# Editing a minibinder against a Kurthia LprI family protein

The target is a lysozyme inhibitor LprI family protein from Kurthia, or possibly one domain of it: MNKATLIGQNFDEAAYAIDGERQDSFDPMLKAFDTSYKQWDALLNEIYGTLKSCLSSSEFTVLHDIQRNWIKERDYNAGSASAYSEYAPEIAYTESLAASTRERCYALLEQYRETLR

The starting design is a 64-residue minibinder: MSLFDQFSDEEIDKVVDDIVELRKQGYSNREAFYELAERLKKGYSEYEAFLLVFAAFKVYVKQQ

Predicted structure:
């Protein structure tokens, strides 16, 4: 569960190991943001895979590089949100992941729309 | 399991029919994409609406 790819961090082994005590005390708001993040990440990976088949090789190489850098930005921003949250760092982290991933889906959906006539 | 398995074939086909109808009315594919996503938000979550429209366009484009 900890071998995340650079593009699809929600499926393989990106899961953070959680102590048993913390697993027993899930906050409903944290669960909602985690669910949101996982849904948007799954959609993002679908759009990205579709763009691989729609774009030229050179266009897709550009998208791949942008996406790799975007993942770094996403994770940095989530860490920043966590660090500045006095009372709810795990919620702030996960909310940031969900929001960033939703925004990226809009950007990739726009790119997909540009492939349509 | 595919991400699209949460929708029935009937649900996807209905949206494909809606794409065809909007195209007949003069909408571009780009215009139809977000028009249908907005309509679907009345009965689906934002995520579900985008996923369903995206699924329908993949089918529609293959049929062209």
């Amino acid at each position: 569960m900890n071998k995340a790819t650079l593009i699809g961090q929600n499926f393989d082994e990106a899961a953070y190991a959680i102590d048993g005590e913390r697993q027993d005390s899930f906050d409903p708001m944290l669960k909602a943001f985690d669910t949101s993040y996982k849904q948007w990440d799954a959609l993002l990976n679908e759009i990205y895979g579709t763009l691989k088949s729609c774009l030229s090789s050179s266009e897709f190489t550009v998208l791949h590089d942008i996406q790799r850098n975007w993942i770094k930005e996403r994770d940095y921003n989530a860490g920043s949100a966590s660090a500045y949250s006095e009372y709810a760092p795990e919620i702030a982290y996960t909310e940031s992941l969900a929001a960033s991933t939703r925004e990226r889906c809009y950007a990739l959906l726009e790119q997909y729309r540009e492939t349509l006539r | 399991m595919s991400l699209f398995d949460q929708f029935s074939d009937e649900e996807i086909d209905k949206v494909v029919d809606d794409i065809v109808e909007l195209r007949k009315q003069g909408y571009s594919n780009r215009e139809a994409f977000y028009e249908l996503a907005e309509r679907l938000k009345k009965g689906y979550s934002e995520y579900e609406a985008f996923l369903l429209v995206f699924a329908a366009f993949k089918v529609y484009v293959k049929q062209q």

The site is mostly helical. Target residues Trp40, Leu43, Ile47, Tyr106, Leu109 and Tyr112 offer a largely hydrophobic surface, which extends to Leu116 in a loop. Polar and charged groups come from the target's Glu46, Thr50, Arg102 and Arg113. The binder meets this site with its second and third helices and a loop near its N-terminus.

All structures and binding effects here come from computation, not measurement. Each round edits the working design, meaning the best version so far, and is judged against it.

Round 1. The binder's Arg30 hydrogen-bonds with target Arg113 and Leu116, and its Phe57 rests on that same leucine. Does the version with Arg30 to Leu and Phe57 to Val bind better? Prediction: no, binding declines. Leu30 lies against target Leu109 and Arg113, while Val57 has no lasting contact. Either the lost hydrogen bonds or the lost ring could be responsible, and neither edit is kept.

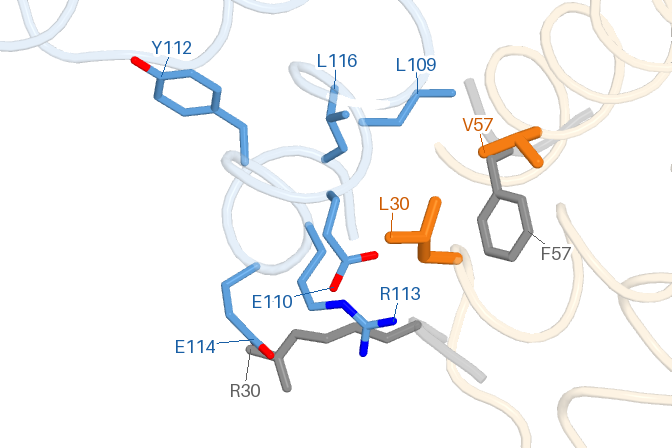
Arg30 to Leu and Phe57 to Val near target Leu109, Arg113 and Leu116, with old side chains gray, new ones orange and target residues blue. Each close-up shows one of several predicted models, with close polar atoms joined by dashes; the text counts only contacts that most of the models share.

Round 2. Binder Arg30 bonds to target Arg113 and Leu116, while binder Lys58 forms a salt bridge with target Glu46 and a hydrogen bond with target Thr50. If we introduce Arg30 to Lys and Lys58 to Gly, should the binder improve? Prediction: no, expect a decline. The binder docks differently, with Lys30 pairing with target Asp19 and the Gly58 backbone bonding to target Asn10. Losing the original polar links may free it to move. The starting design stays.

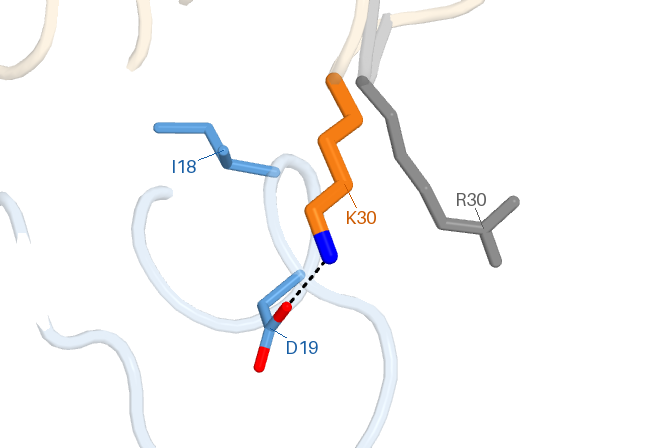
Arg30 to Lys near target Ile18 and Asp19, with the old binder overlaid on the new pose.

Round 3. Binder Lys41, in the second helix, only grazes target Tyr106. Would Lys41 to Met be worth keeping? Prediction: yes, binding improves greatly. Met41 has no consistent contact with the target, although binder Tyr34 gains a hydrogen bond to target Arg113. The contacts do not readily explain so large a gain. Met41 joins the working design.

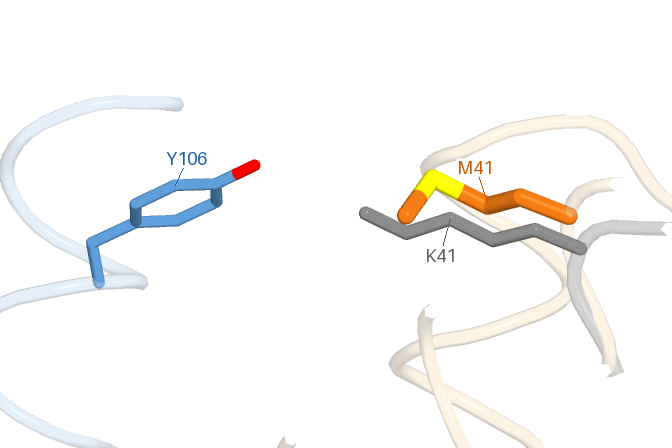
Lys41 to Met, shown with target Tyr106.

Round 4. Binder Tyr47, in the third helix, nestles against target Gln39, Trp40 and Leu43. Does Tyr47 to Glu give better affinity than the working design has? Prediction: no, much poorer affinity. The variant cannot be placed reliably on the target. A likely reason is that a small, charged side chain is a poor cover for this mostly nonpolar patch. Tyr47 stays.

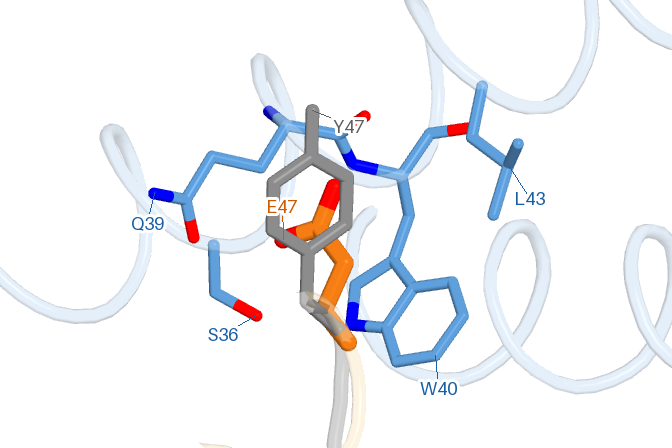
Tyr47 to Glu, overlaid on the earlier pose beside target Gln39, Trp40 and Leu43.

Round 5. Binder Tyr47 covers the patch around target Trp40, and binder Lys58 links to target Glu46 and Thr50. Does combining Tyr47 to Glu with Lys58 to Gly sacrifice binding strength? Prediction: yes, a great deal of it. The binder sits in a different position, where Glu47 touches target Ala32 and Thr35 and hydrogen-bonds to target Ser36, and the Gly58 backbone bonds to target Asn10. These contacts apparently cannot replace the old ones, and both edits are dropped.

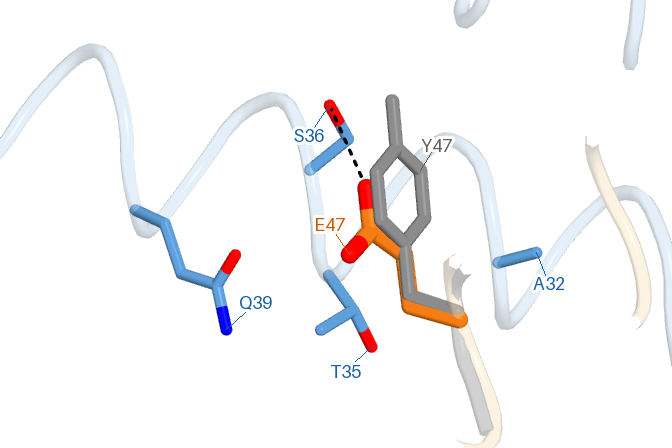
Tyr47 to Glu near target Ala32, Thr35 and Ser36, with the old binder overlaid on the new pose.

Round 6. Binder Phe33, in the second helix, leans on target Leu109 and Arg113. Does the Phe33 to Tyr version bind better than the working design? Prediction: no, binding declines sharply. Tyr33 touches target Tyr112 and Arg113 but leaves Leu109. The added hydroxyl may be hard to bury beside a leucine, pushing the ring aside. Phe33 remains.

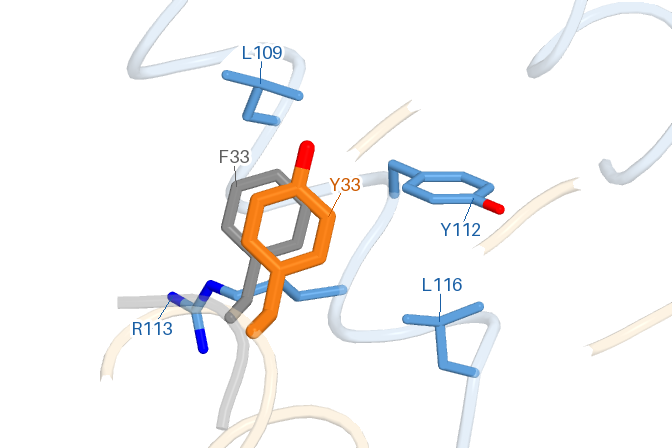
Phe33 to Tyr among target Leu109, Tyr112, Arg113 and Leu116.

Round 7. The binder's Tyr47 ring lies on target Gln39, Trp40 and Leu43. If we introduce Tyr47 to Arg, should we expect an improvement? Prediction: no, expect a steep decline. No dependable bound arrangement emerges. Both charges fare badly here, which suggests that losing the ring matters more than the sign of the charge. The edit is set aside.

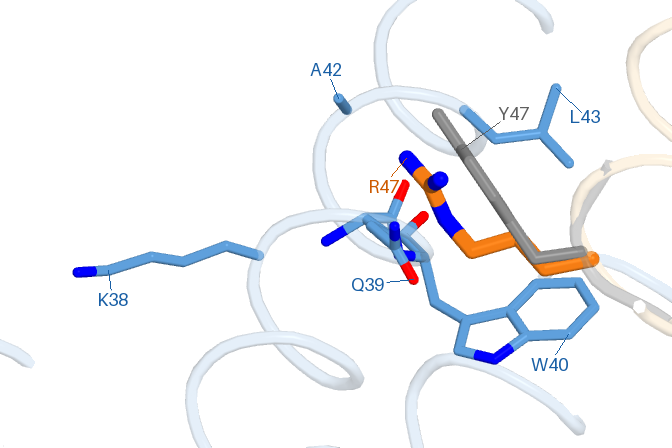
Tyr47 to Arg, overlaid on the earlier pose beside target Lys38, Gln39, Trp40 and Leu43.

Round 8. Binder Phe54, in the third helix, sits among target Glu46, Ile47, Thr50, Leu109 and Tyr112. Would Phe54 to Tyr be worth adopting? Prediction: no, binding falls a long way. The binder's placement becomes uncertain. This enclosed spot probably lacks the room, or the hydrogen-bond partner, that a hydroxyl needs. Phe54 stays.

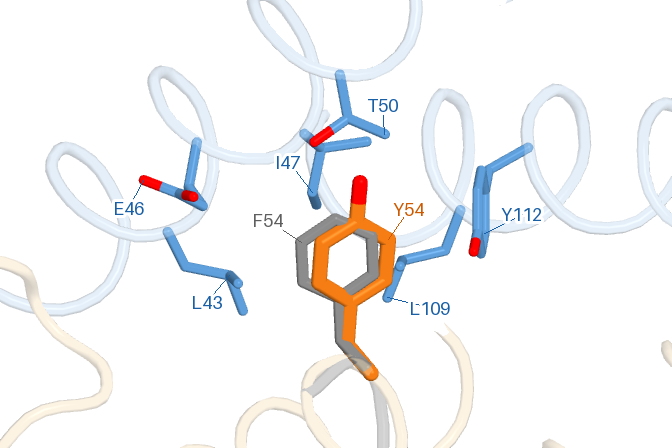
Phe54 to Tyr, overlaid on the earlier pose among target Ile47, Thr50, Leu109 and Tyr112.

Round 9. In the working design, binder Arg30 now forms a salt bridge with target Glu110 and touches target Glu114 and the like-charged Arg113. Binder Val61 just brushes target Tyr112 and Leu116. Do Arg30 to Lys and Val61 to Ala give better affinity? Prediction: yes, better affinity. Lys30 keeps the salt bridge and still touches Arg113, while Ala61 remains peripheral. Binder Arg23 and Asn29 gain hydrogen bonds to the backbone of target Arg117, and binder Tyr34 meets target Tyr106. Lysine may ease the repulsion from Arg113, and unlike in round 2, Lys58 is still present. Neither edit can be credited alone, and both are carried forward.

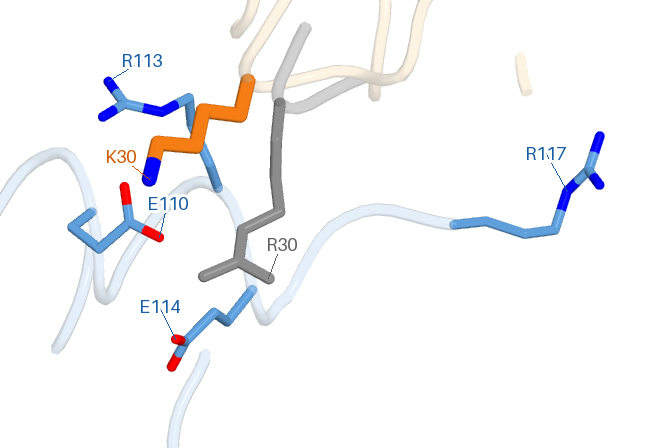
Arg30 to Lys beside target Glu110, Arg113, Glu114 and Arg117.

Round 10. Binder Asn29 touches target Leu116 and bonds to the backbone of target Arg117, while binder Lys30 pairs with target Glu110. Do Asn29 to Asp and Lys30 to Tyr cost binding strength? Prediction: yes, the loss is large. Asp29 has no stable contact, and Tyr30 offers Glu110 a hydrogen bond in place of the salt bridge. Binder Arg23 and Tyr34 also lose their hydrogen bonds to the target. The more negative surface may suit the area around Glu110 poorly. Neither edit is kept.

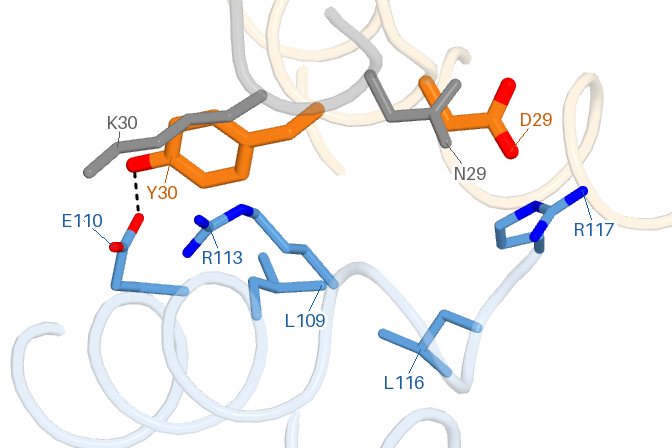
Asn29 to Asp and Lys30 to Tyr near target Glu110, Arg113, Leu116 and Arg117.

Round 11. Binder Phe4, in the N-terminal loop, rests against target Glu46. Does the Phe4 to Lys version show improved binding? Prediction: no, binding is far weaker. Although lysine could in principle pair with glutamate, Lys4 finds no steady partner. The binder shifts, and its Leu3 comes away from target Ala42. The ring seems to help seat this loop, and Phe4 is retained.

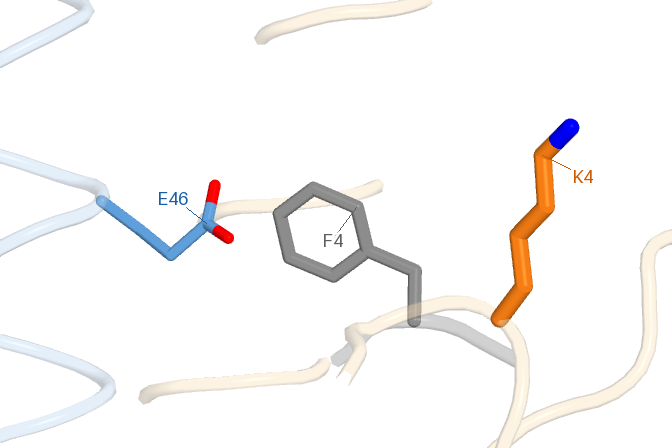
Phe4 to Lys beside target Glu46.

Round 12. Binder Leu51 makes only glancing contact with target Leu43, and the binder's terminal Gln64 has no regular partner. Should we expect Leu51 to Phe and Gln64 to Arg to improve the binder? Prediction: no, expect a large decline. The modelled complex is too uncertain to interpret. A bulkier residue at position 51 might crowd the interface, but the two effects cannot be separated. Both edits are discarded.

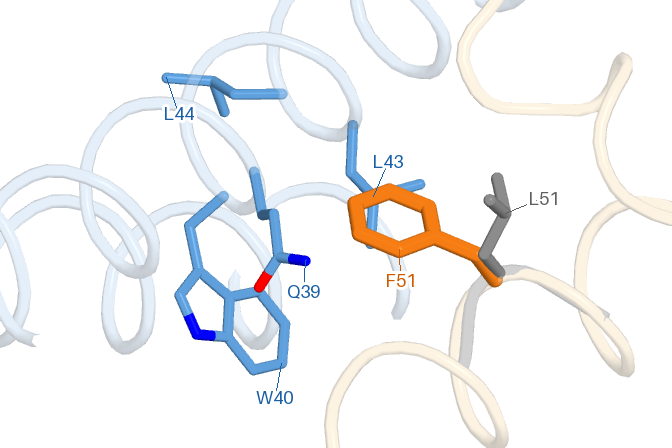
Leu51 to Phe, overlaid on the earlier pose near target Gln39, Trp40, Leu43 and Leu44.

Round 13. Binder Phe50, in the third helix, presses against target Trp40, Tyr106 and Leu109. Would Phe50 to Ile be worth keeping? Prediction: no, binding drops steeply. No convincing docked position is found. Isoleucine is hydrophobic too, but its short, branched shape probably cannot span the two target rings. Phe50 remains.

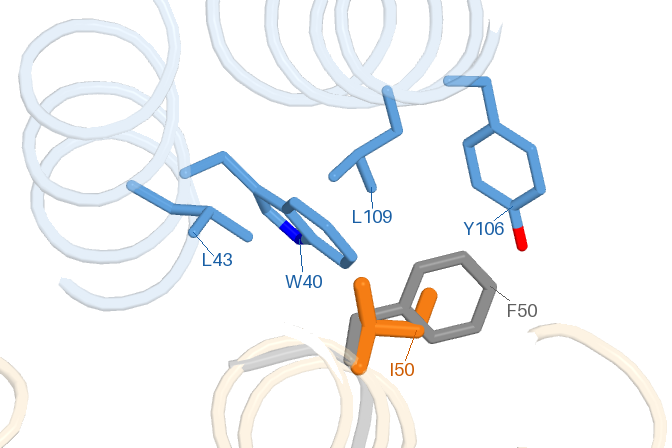
Phe50 to Ile, overlaid on the earlier pose among target Trp40, Leu43, Tyr106 and Leu109.

Round 14. Binder Asn29, in the second helix, contacts target Leu116 and hydrogen-bonds to the backbone of target Arg117. Does Asn29 to Ile give better affinity? Prediction: yes, affinity improves. Ile29 gives up the hydrogen bond and lies against target Arg113 and Leu116. Nonpolar contact with the leucine and the arginine's carbon chain plausibly outweighs a bond that water could also supply. Ile29 enters the working design.

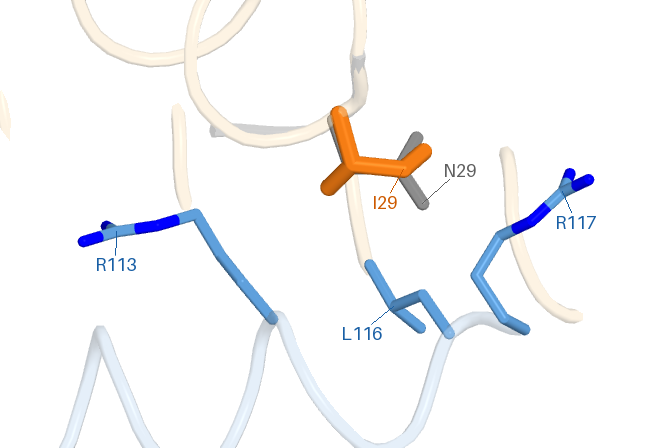
Asn29 to Ile beside target Arg113, Leu116 and Arg117.

Round 15. Binder Tyr47 still covers target Gln39, Trp40 and Leu43. Does Tyr47 to Leu sacrifice binding strength? Prediction: yes, much of it. The variant has no well-defined place on the target. Together with the glutamate and arginine results, this suggests that the patch prefers tyrosine's broad ring, and that hydrophobicity alone is not enough. Tyr47 stays.

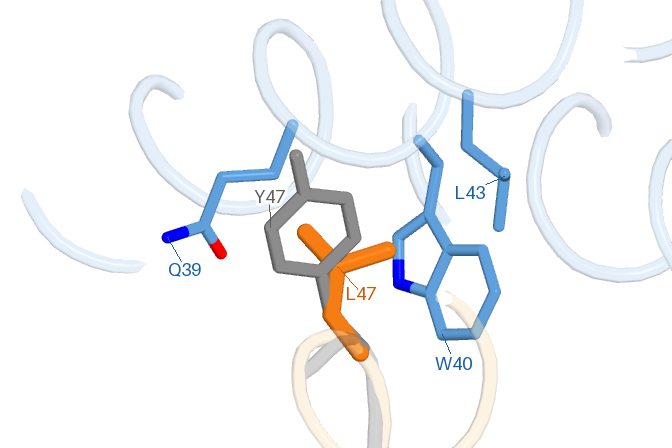
Tyr47 to Leu, overlaid on the earlier pose beside target Gln39, Trp40 and Leu43.

Round 16. Binder Lys58 now lies along target Thr50 and hydrogen-bonds to it. If we introduce Lys58 to Gly alone, should the binder improve? Prediction: no, expect a severe decline. No reliable complex emerges. Glycine removes the side chain and may also loosen the third helix, effects that could have contributed in rounds 2 and 5. Lys58 is kept.

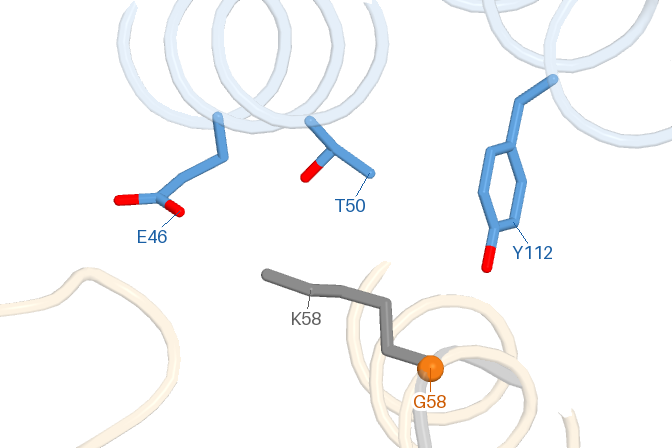
Lys58 to Gly, overlaid on the earlier pose near target Glu46, Thr50 and Tyr112.

Round 17. Binder Ile29 touches target Arg113 and Leu116, and binder Phe33 touches target Leu109 and Arg113. Does the version with Ile29 to Thr and Phe33 to Gln bind better? Prediction: no, binding declines greatly. Where the binder sits becomes unclear. Both edits put polar groups against the target's leucines, which probably weakens packing, though the share of each is unknown. Neither is adopted.

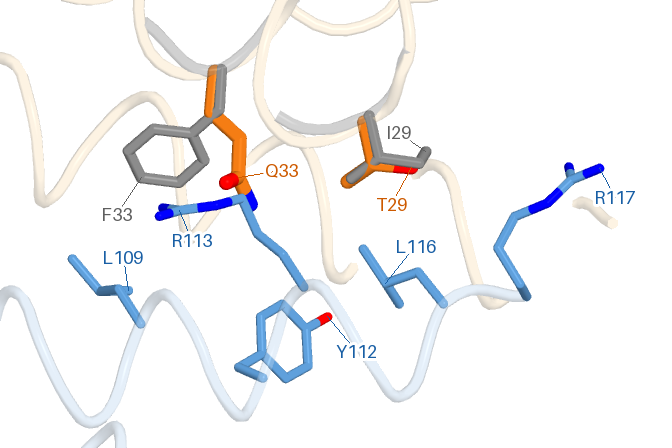
Ile29 to Thr and Phe33 to Gln, overlaid on the earlier pose near target Leu109, Arg113 and Leu116.

The best design overall carries Asn29 to Ile, Arg30 to Lys, Lys41 to Met and Val61 to Ala: MSLFDQFSDEEIDKVVDDIVELRKQGYSIKEAFYELAERLMKGYSEYEAFLLVFAAFKVYAKQQ

It is predicted to bind far better than the starting design, and its interface is modelled with confidence.

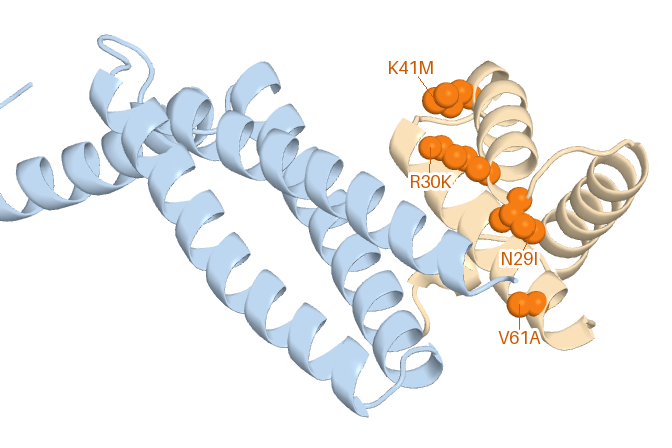
The whole final complex, with the target pale blue, the binder pale orange and side chains that differ from the start as orange spheres.

For this target, the predictions favor a binder with an aromatic core: Tyr47 on target Trp40 and Leu43, Phe50 against target Trp40 and Tyr106, Phe54 by target Ile47 and Tyr112, and Phe33 on target Leu109. Around that core, they favor Phe4 against target Glu46, Lys58 at target Thr50 and a nonpolar Ile29 on target Leu116. They also favor Met41, for unclear reasons, and the pairing of Ala61 with Lys30, which forms a salt bridge to target Glu110.

The predictions argue against adding a hydroxyl at binder positions 33 or 54, replacing the rings at 4, 47 or 50 with the nonaromatic side chains tried, and putting glycine at 58.